# Side-chain swaps in an antibody Fv modelled against an acyl carrier protein

The target was an acyl carrier protein from an uncultured Acetatifactor species. Its largely helical site combined a hydrophobic patch with numerous acidic side chains and extended into neighbouring loops.

Target sequence: MKADDVCSKVIEILDAYMEGVEWDSIGHDAGLAEQGMDSMTFIQVVVDIEAQFDIEIPDEYLLAEKMGTIGRIVDVVCGLLDGSI

Starting Fv: VH: EVQLLESGGGVVQPGGSLRLSCAASGFTFRRYIMNWVRQAPGRGLEWVSAILGGELFIYYADSVKGRFTISRDNSKNTLYLQMNSLRAEDTAVYYCAKNEVLESGGYYHLTIAYWGQGTLVTVSS VL: DIVMTQSPLSLPVTPGEPASISCRSSQSLLRGKRFNYLDWYLQKPGQSPQLLIYLASSRASGVPDRFSGSGSGTDFTLKISRVEAEDVGVYYCMQNLQFPFTFGQGTRLEIK

Modelled complex:
């Protein structure tokens, strides 16, 4: 799956769980917590990502420093899909 | 088939301690949110605590914070609840409960879907 | 904490008649564009709770079509179109929008 396709799907998933975010205007390194993501929203997003991409995210990645931005989420998903992580 | 079997309940004096266990099978234990939910005799349900797969996110009801500790041993597929400084109001049946990933409208969500049979804790003065 | 308030607390019904149970939350359970984090459970006499409805309106596997859930935001309803004897028990709503998860007080449904 191409990185652009992963990014588009990740944003679609995030948009389903978060209100009031202008996804075109925030950078992919912007903190999602500052955009309103709490721990329950984070876990719901992770579960949806795992189901939609048919992947299993290792526990060590379930942290804001590993998955707290669009760019980091996309990197983790791409890494699991291509086997690099 | 998901199976959850609680144990470790019993009678204890106020201020005492008990450790509850929940043996889990039929699913990949480490991947799921596990919960303790309790029900005092003749009363409603009260969520007590939850723990996520890697033990990174642990949550408690205010009524038990500082006294109860949830933990899990993923190698043994077992959930635990260490209960210290027990009080009369902690008397209840304690249920082990598992979240499930359920689909709605093309999206996936977490819901408590499976419950054990419960174990009775009696704190008598 | 989100407070969940059920009405009525006791619901005697005649078999074959409809029943309706209300659940109100102290704050909106709607997250994102369409997800209401409200579940319904039935605890039959002597049994553990069982999931009936998730996300306000989705029936869990094996739940008969006579059960339906509706509502959004702070006001939710569980309806039973034709009550049967096997429906006796205590019905609970629960929010799972945020920790701590909280339940309503329960509605005891009995055959009169």

Binding was never measured, and every structure and outcome below was computed. Heavy- and light-chain residues carry the prefixes H: and L:, target residues carry none, and numbering is sequential along each chain. Each round modified the incumbent, the best design up to that point.

## Round 1: H:Y108A, L:R31Q

H:Tyr108 in CDR-H3 packed against Asp48, Ala51 and Gln52, while L:Arg31 in CDR-L1 engaged Asp38 and Thr41. The model indicated impaired binding, and the starting design stayed. The variant could not be placed reliably, leaving the lost ring and lost charge both plausible causes.

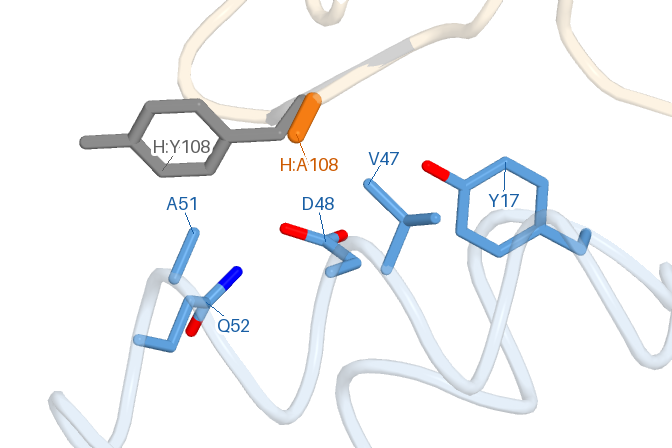
H:Y108A near Asp48, Ala51 and Gln52, with the old side chain gray, the new one orange and target residues blue. Throughout, dashed lines are the polar contacts of just the one model drawn; only those that persist from model to model count as bonds in the text.

## Round 2: H:G54A

H:Gly54 in CDR-H2 only grazed Asp59. The predicted verdict on alanine was detrimental. No dependable pose emerged, but the loop may need glycine's flexibility or small size.

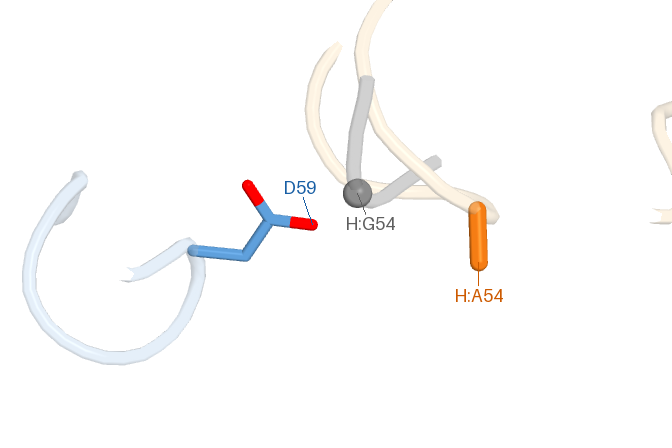
H:G54A beside Asp59, with the variant overlaid on the earlier pose.

## Round 3: H:L52F, H:G53K

In CDR-H2, H:Leu52 rested on Ile43 and H:Gly53 hardly reached Asp59. The pair made for a far better predicted binder and was carried forward. H:Phe52 covered Ile43, Val46 and Val47. H:Lys53 took over the Glu50 salt bridge from H:Arg31, hydrogen-bonded to the Ile57 backbone and packed against Leu62. Both suited a greasy patch with an acidic rim, although their contributions were not separated.

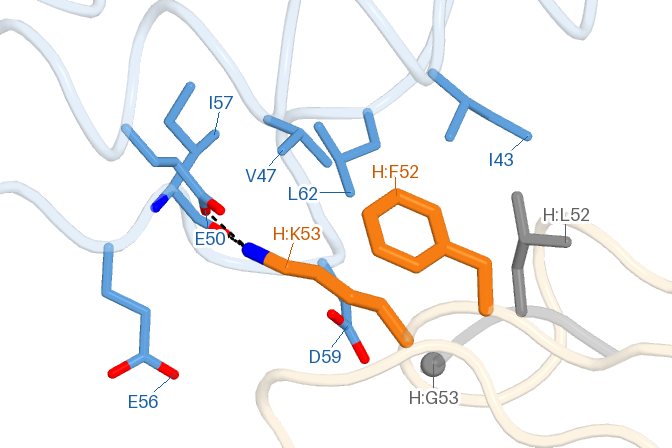
H:L52F and H:G53K near Ile43, Val47, Glu50 and Ile57.

## Round 4: H:R31K, H:K53V

H:Arg31 in CDR-H1 lay against Glu56, and H:Lys53 bridged to Glu50. These swaps sharply lowered predicted affinity. H:Lys31 paired with Glu56, but H:Val53 retained only the Leu62 contact. Valine's inability to satisfy Glu50 or the Ile57 backbone was a likely factor.

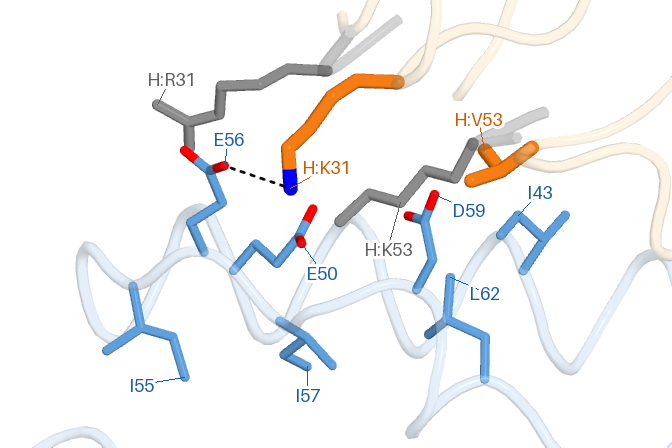
H:R31K and H:K53V near Glu50, Glu56, Ile57 and Leu62.

## Round 5: H:R31Q, H:G54N, H:H109D, L:L97V

H:Arg31 contacted Glu56, H:Gly54 hydrogen-bonded to Asp59 through its backbone, H:His109 met Tyr17, and L:Leu97 brushed Met40. Modelled binding was severely impaired, and the pose was uncertain. Making the binder more negative probably disfavored this acidic target, though no swap was isolated.

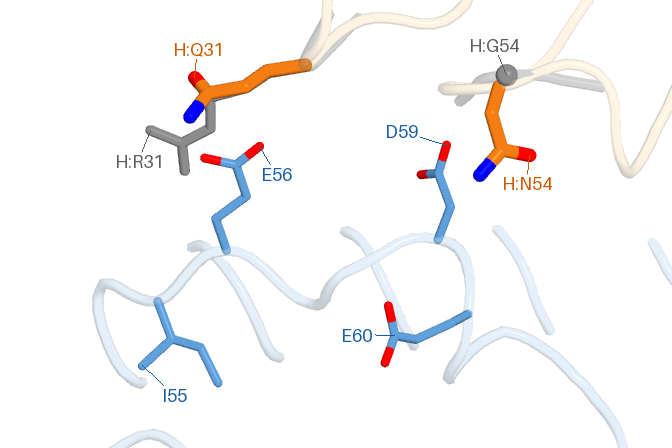
H:R31Q and H:G54N near Glu56 and Asp59, with the variant overlaid on the earlier pose.

## Round 6: H:F57I, H:G106E, H:Y108T, H:L110F

H:Phe57 covered Phe42 and Ile43, and the H:Gly106 backbone bonded to Gln52. H:Tyr108 lay across Asp48, Ala51 and Gln52, and H:Leu110 against Gln44 and Val47. The set was predicted to be strongly detrimental. H:Thr108 and H:Phe110 found new partners, but these positions no longer covered Ala51 or Gln52, and H:Ile57 missed Phe42. H:Glu106 also brought an acid near Asp48. Any of these changes could have contributed.

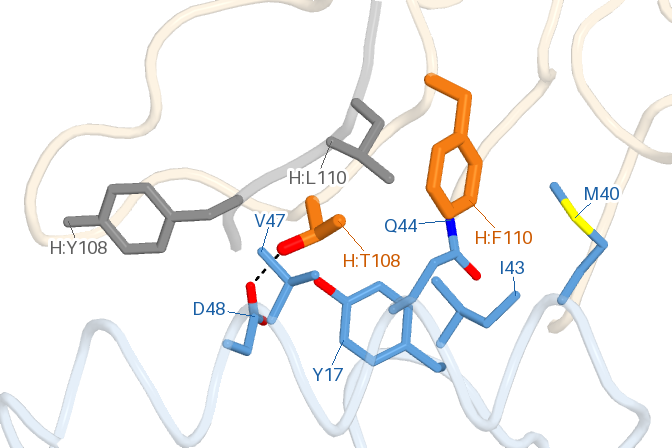
H:Y108T and H:L110F near Gln44, Val47 and Asp48, with the old binder overlaid on the new pose.

## Round 7: H:I33P, H:K53L, H:F57V, H:H109R

H:Ile33 skimmed Ile43, H:Lys53 held Glu50, H:Phe57 met Phe42 and Ile43, and H:His109 touched Tyr17. The combination made for a worse predicted binder. H:Pro33 disengaged, H:Val57 kept only Ile43, and H:Arg109 still met Tyr17. H:Leu53 packed against Phe42, Ile43 and Leu62, which perhaps could not replace lysine's polar bonds.

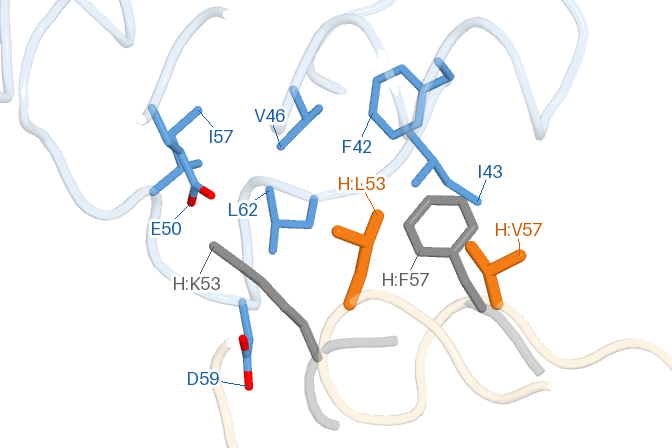
H:K53L and H:F57V near Phe42, Ile43, Glu50 and Leu62.

## Round 8: H:R31G, L:R31H

H:Arg31 leaned on Glu56, while L:Arg31 engaged Tyr17, Asp38 and Thr41. Together the swaps greatly reduced computed affinity. H:Gly31 made no lasting contact, and L:His31 bonded only to the Tyr17 backbone. Both removed positive charge beside target acids, a likely cost.

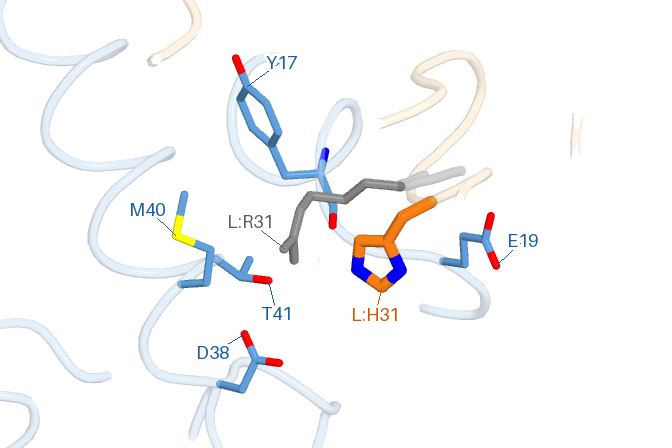
L:R31H near Tyr17, Asp38 and Thr41.

## Round 9: H:R30I, H:G54D

H:Arg30 formed a salt bridge with Glu56, and the H:Gly54 backbone bonded to Asp59. The model returned weaker binding. H:Ile30 lost the bridge, while H:Asp54 kept the backbone bond but set its carboxylate near Asp59. Lost attraction and added repulsion probably combined.

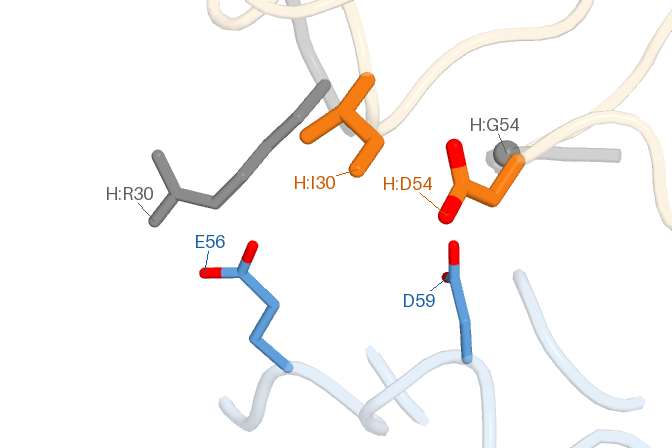
H:R30I and H:G54D near Glu56 and Asp59.

## Round 10: H:K53E, H:L56Y

H:Lys53 bound Glu50 and the Ile57 backbone, and both it and H:Leu56 touched Leu62. The predicted verdict was heavily unfavorable. H:Glu53 sat against the like-charged Asp59, and H:Tyr56 scarcely reached Leu63. The charge reversal was the likelier cause, even though H:Arg31 regained Glu50.

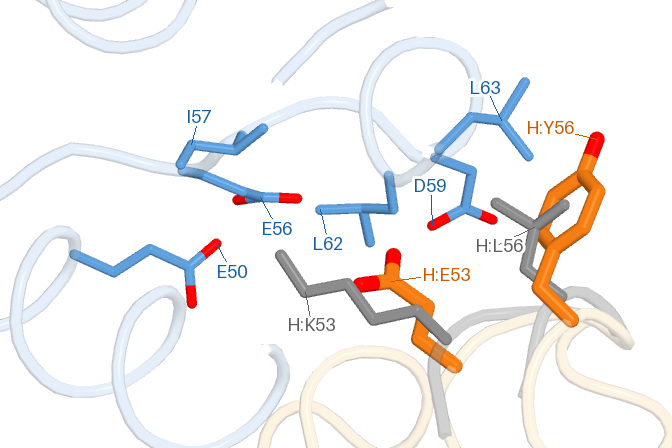
H:K53E and H:L56Y near Glu50, Asp59, Leu62 and Leu63.

## Round 11: L:G32S, L:F35S

In CDR-L1, L:Gly32 skirted the stretch from Ala16 to Glu19, and L:Phe35 packed against Ala16 and Tyr17. The serines gave a poorer predicted binder. L:Ser32 bonded to the Ala16 backbone and met Tyr17, but L:Ser35 lost contact. The new bond may not have offset the missing ring.

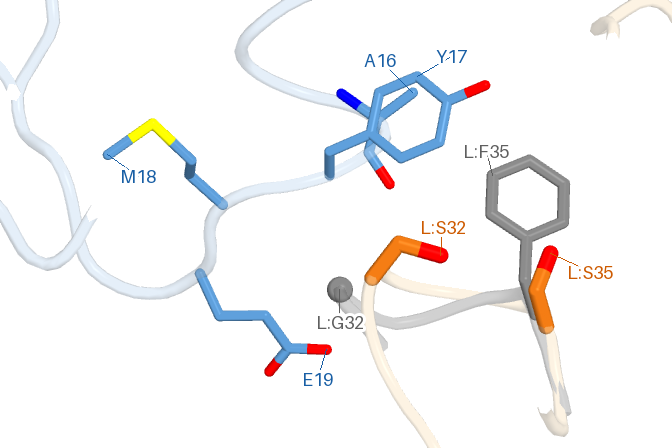
L:G32S and L:F35S near Ala16 and Tyr17.

## Round 12: H:Y107A

H:Tyr107 in CDR-H3 packed against Ile13, Ala16 and Asp48. Alanine cut predicted affinity steeply. It made only glancing contacts, and the backbone bonds from H:Gly106 to Gln52 and H:Leu110 to Gln44 disappeared. The ring therefore appeared to help seat the loop.

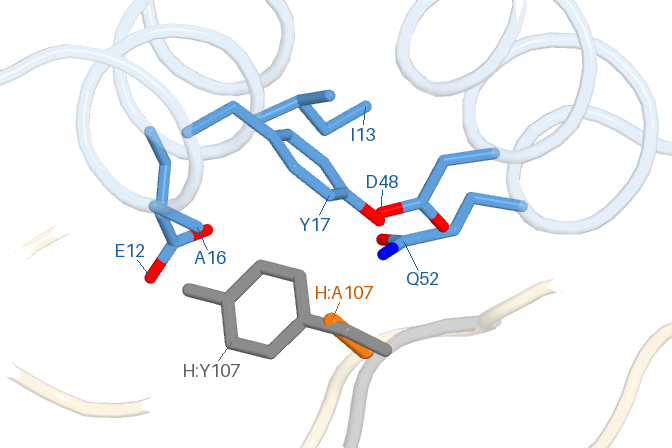
H:Y107A near Ile13, Ala16, Asp48 and Gln52.

## Round 13: H:Y107H

The same tyrosine, spanning Ile13, Ala16 and Asp48, was swapped for histidine. Modelled binding improved greatly, and the variant became the incumbent. H:His107 preserved the packing and added hydrogen bonds to Asp48 and Gln52. This position seemed to favor a compact ring with well-placed polar atoms.

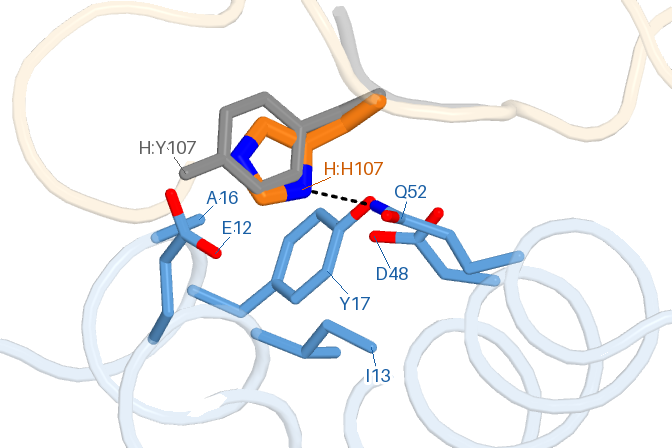
H:Y107H near Ile13, Ala16, Asp48 and Gln52.

## Round 14: H:R31G

In this incumbent, H:Arg31 packed and formed a salt bridge with Glu56 and bonded to the Ile55 backbone. Glycine was predicted to be highly detrimental, and it retained none of these contacts. Made alone, the swap pointed to the value of a long, basic side chain here.

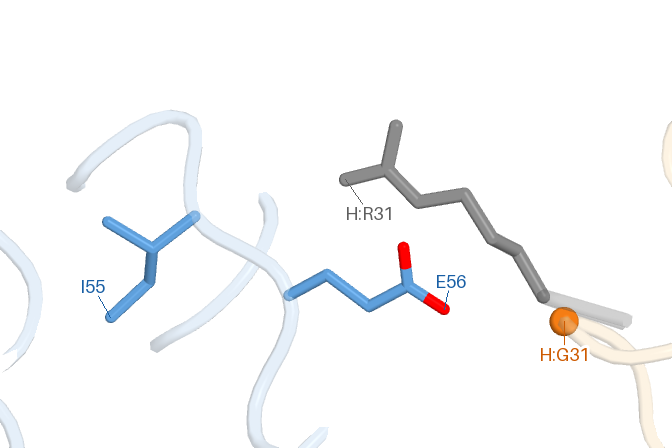
H:R31G near Ile55 and Glu56.

## Round 15: H:E100D, L:Y37F

H:Glu100 had no persistent target contact, and L:Tyr37 lightly touched Tyr17 and Gln44. The pair left the predicted binder essentially unchanged and was not kept. H:Asp100 remained unengaged and L:Phe37 packed against Tyr17, suggesting that the hydroxyl mattered little.

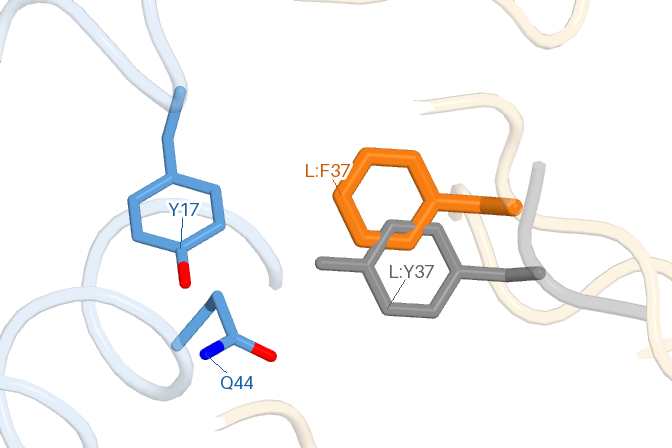
L:Y37F near Tyr17 and Gln44.

## Round 16: H:L56T, H:L110T, L:K33N, L:L97V

H:Leu56 rested on Leu62 and H:Leu110 on Val47, while L:Lys33 paired with Asp15 and L:Leu97 brushed Met40. The swaps raised predicted affinity, and all were carried forward. H:Thr56 hydrogen-bonded to Asp59, and H:Thr110 kept Val47 while adding a backbone bond to Gln44. L:Asn33 gave up the salt bridge, and L:Val97 stayed peripheral. The threonines' bonds may have outweighed that loss, but none of the swaps was tested alone.

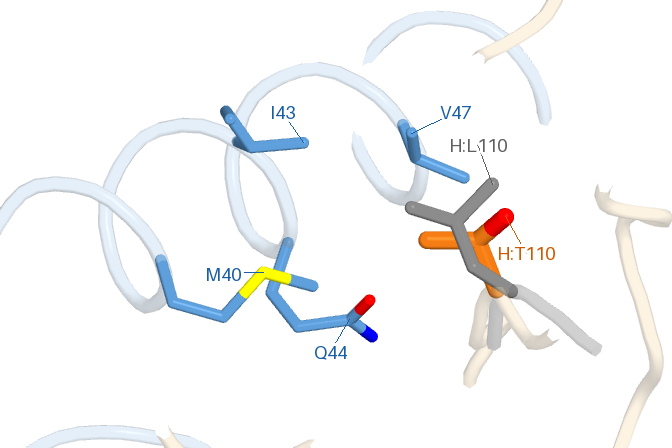
H:L110T near Gln44 and Val47.

## Round 17: H:G54N, H:V101S, L:F35D, L:F99S

H:Gly54 and L:Phe35 lightly touched Asp59 and Ala16, respectively. H:Val101 packed against Val47, and L:Phe99 against Met40 and Ile43. The model showed impaired binding. H:Ser101 bonded to Asp48 instead, the other new residues made only marginal contact, and H:Lys53 lost its Ile57 bond. Uncovering the hydrophobic patch was a plausible cause.

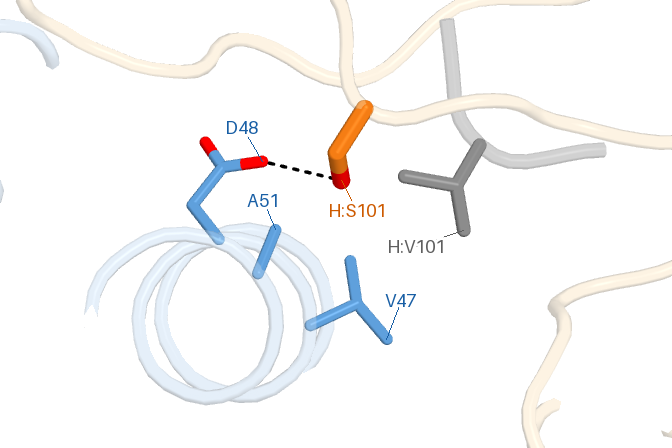
H:V101S near Val47 and Asp48.

## Round 18: L:Y37F, L:F101W

L:Tyr37 packed against Tyr17 and Gln44, and L:Phe101 against Met40. The predicted effect was inconsequential, so the incumbent stood. Both new rings kept the same partners, consistent with some tolerance among aromatics.

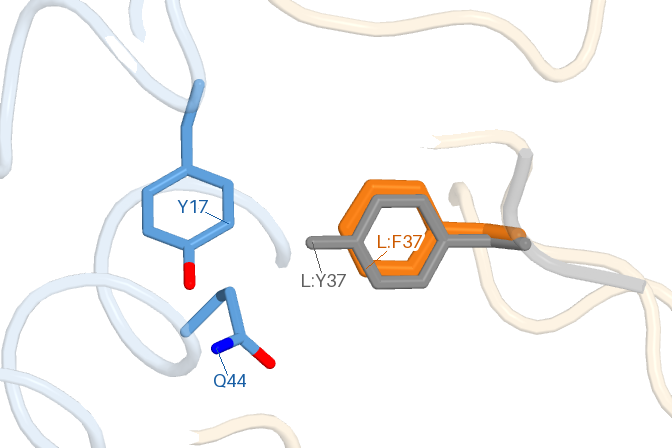
L:Y37F beside Tyr17 and Gln44.

## The final design

The round 16 design was the best overall, with a confidently modelled interface and far better predicted binding than the start. It carried H:L52F, H:G53K, H:L56T, H:Y107H, H:L110T, L:K33N and L:L97V.

Final Fv: VH: EVQLLESGGGVVQPGGSLRLSCAASGFTFRRYIMNWVRQAPGRGLEWVSAIFKGETFIYYADSVKGRFTISRDNSKNTLYLQMNSLRAEDTAVYYCAKNEVLESGGHYHTTIAYWGQGTLVTVSS VL: DIVMTQSPLSLPVTPGEPASISCRSSQSLLRGNRFNYLDWYLQKPGQSPQLLIYLASSRASGVPDRFSGSGSGTDFTLKISRVEAEDVGVYYCMQNVQFPFTFGQGTRLEIK

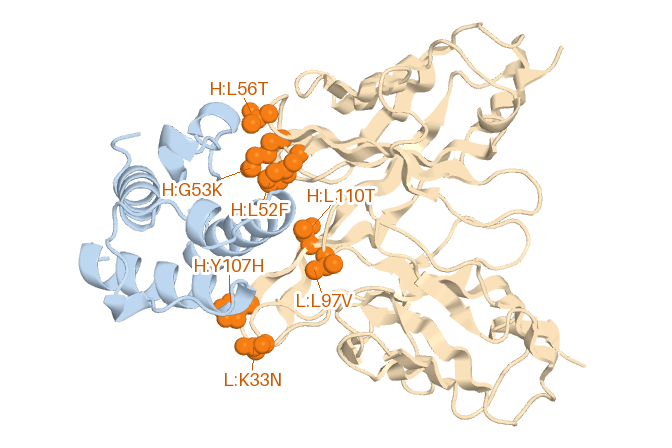
The final complex, with the target pale blue, the binder pale orange and side chains that differ from the start as orange spheres.

## What the target wants from a binder

The predictions favored basic residues along the acidic rim, with H:Arg31 and H:Arg30 at Glu56 and H:Lys53 at Glu50 and the Ile57 backbone. They also favored a ring at H:107, where histidine both packed against Ile13 and Ala16 and hydrogen-bonded to Asp48. Single swaps supported H:Arg31, H:His107 and H:Gly54, whereas the other preferences were inferred from combinations.

The favored design covered the patch from Met40 to Val47 with the hydrophobic side chains of H:Phe52, H:Phe57, H:Val101, L:Phe99 and L:Phe101. H:Tyr108 lay across Asp48, Ala51 and Gln52, and small polar threonines fitted at H:56 and H:110.

The predictions argued against placing acids near Asp48 or Asp59, replacing H:Gly54, removing the charge at H:31 or H:53, and trading interface rings for small side chains.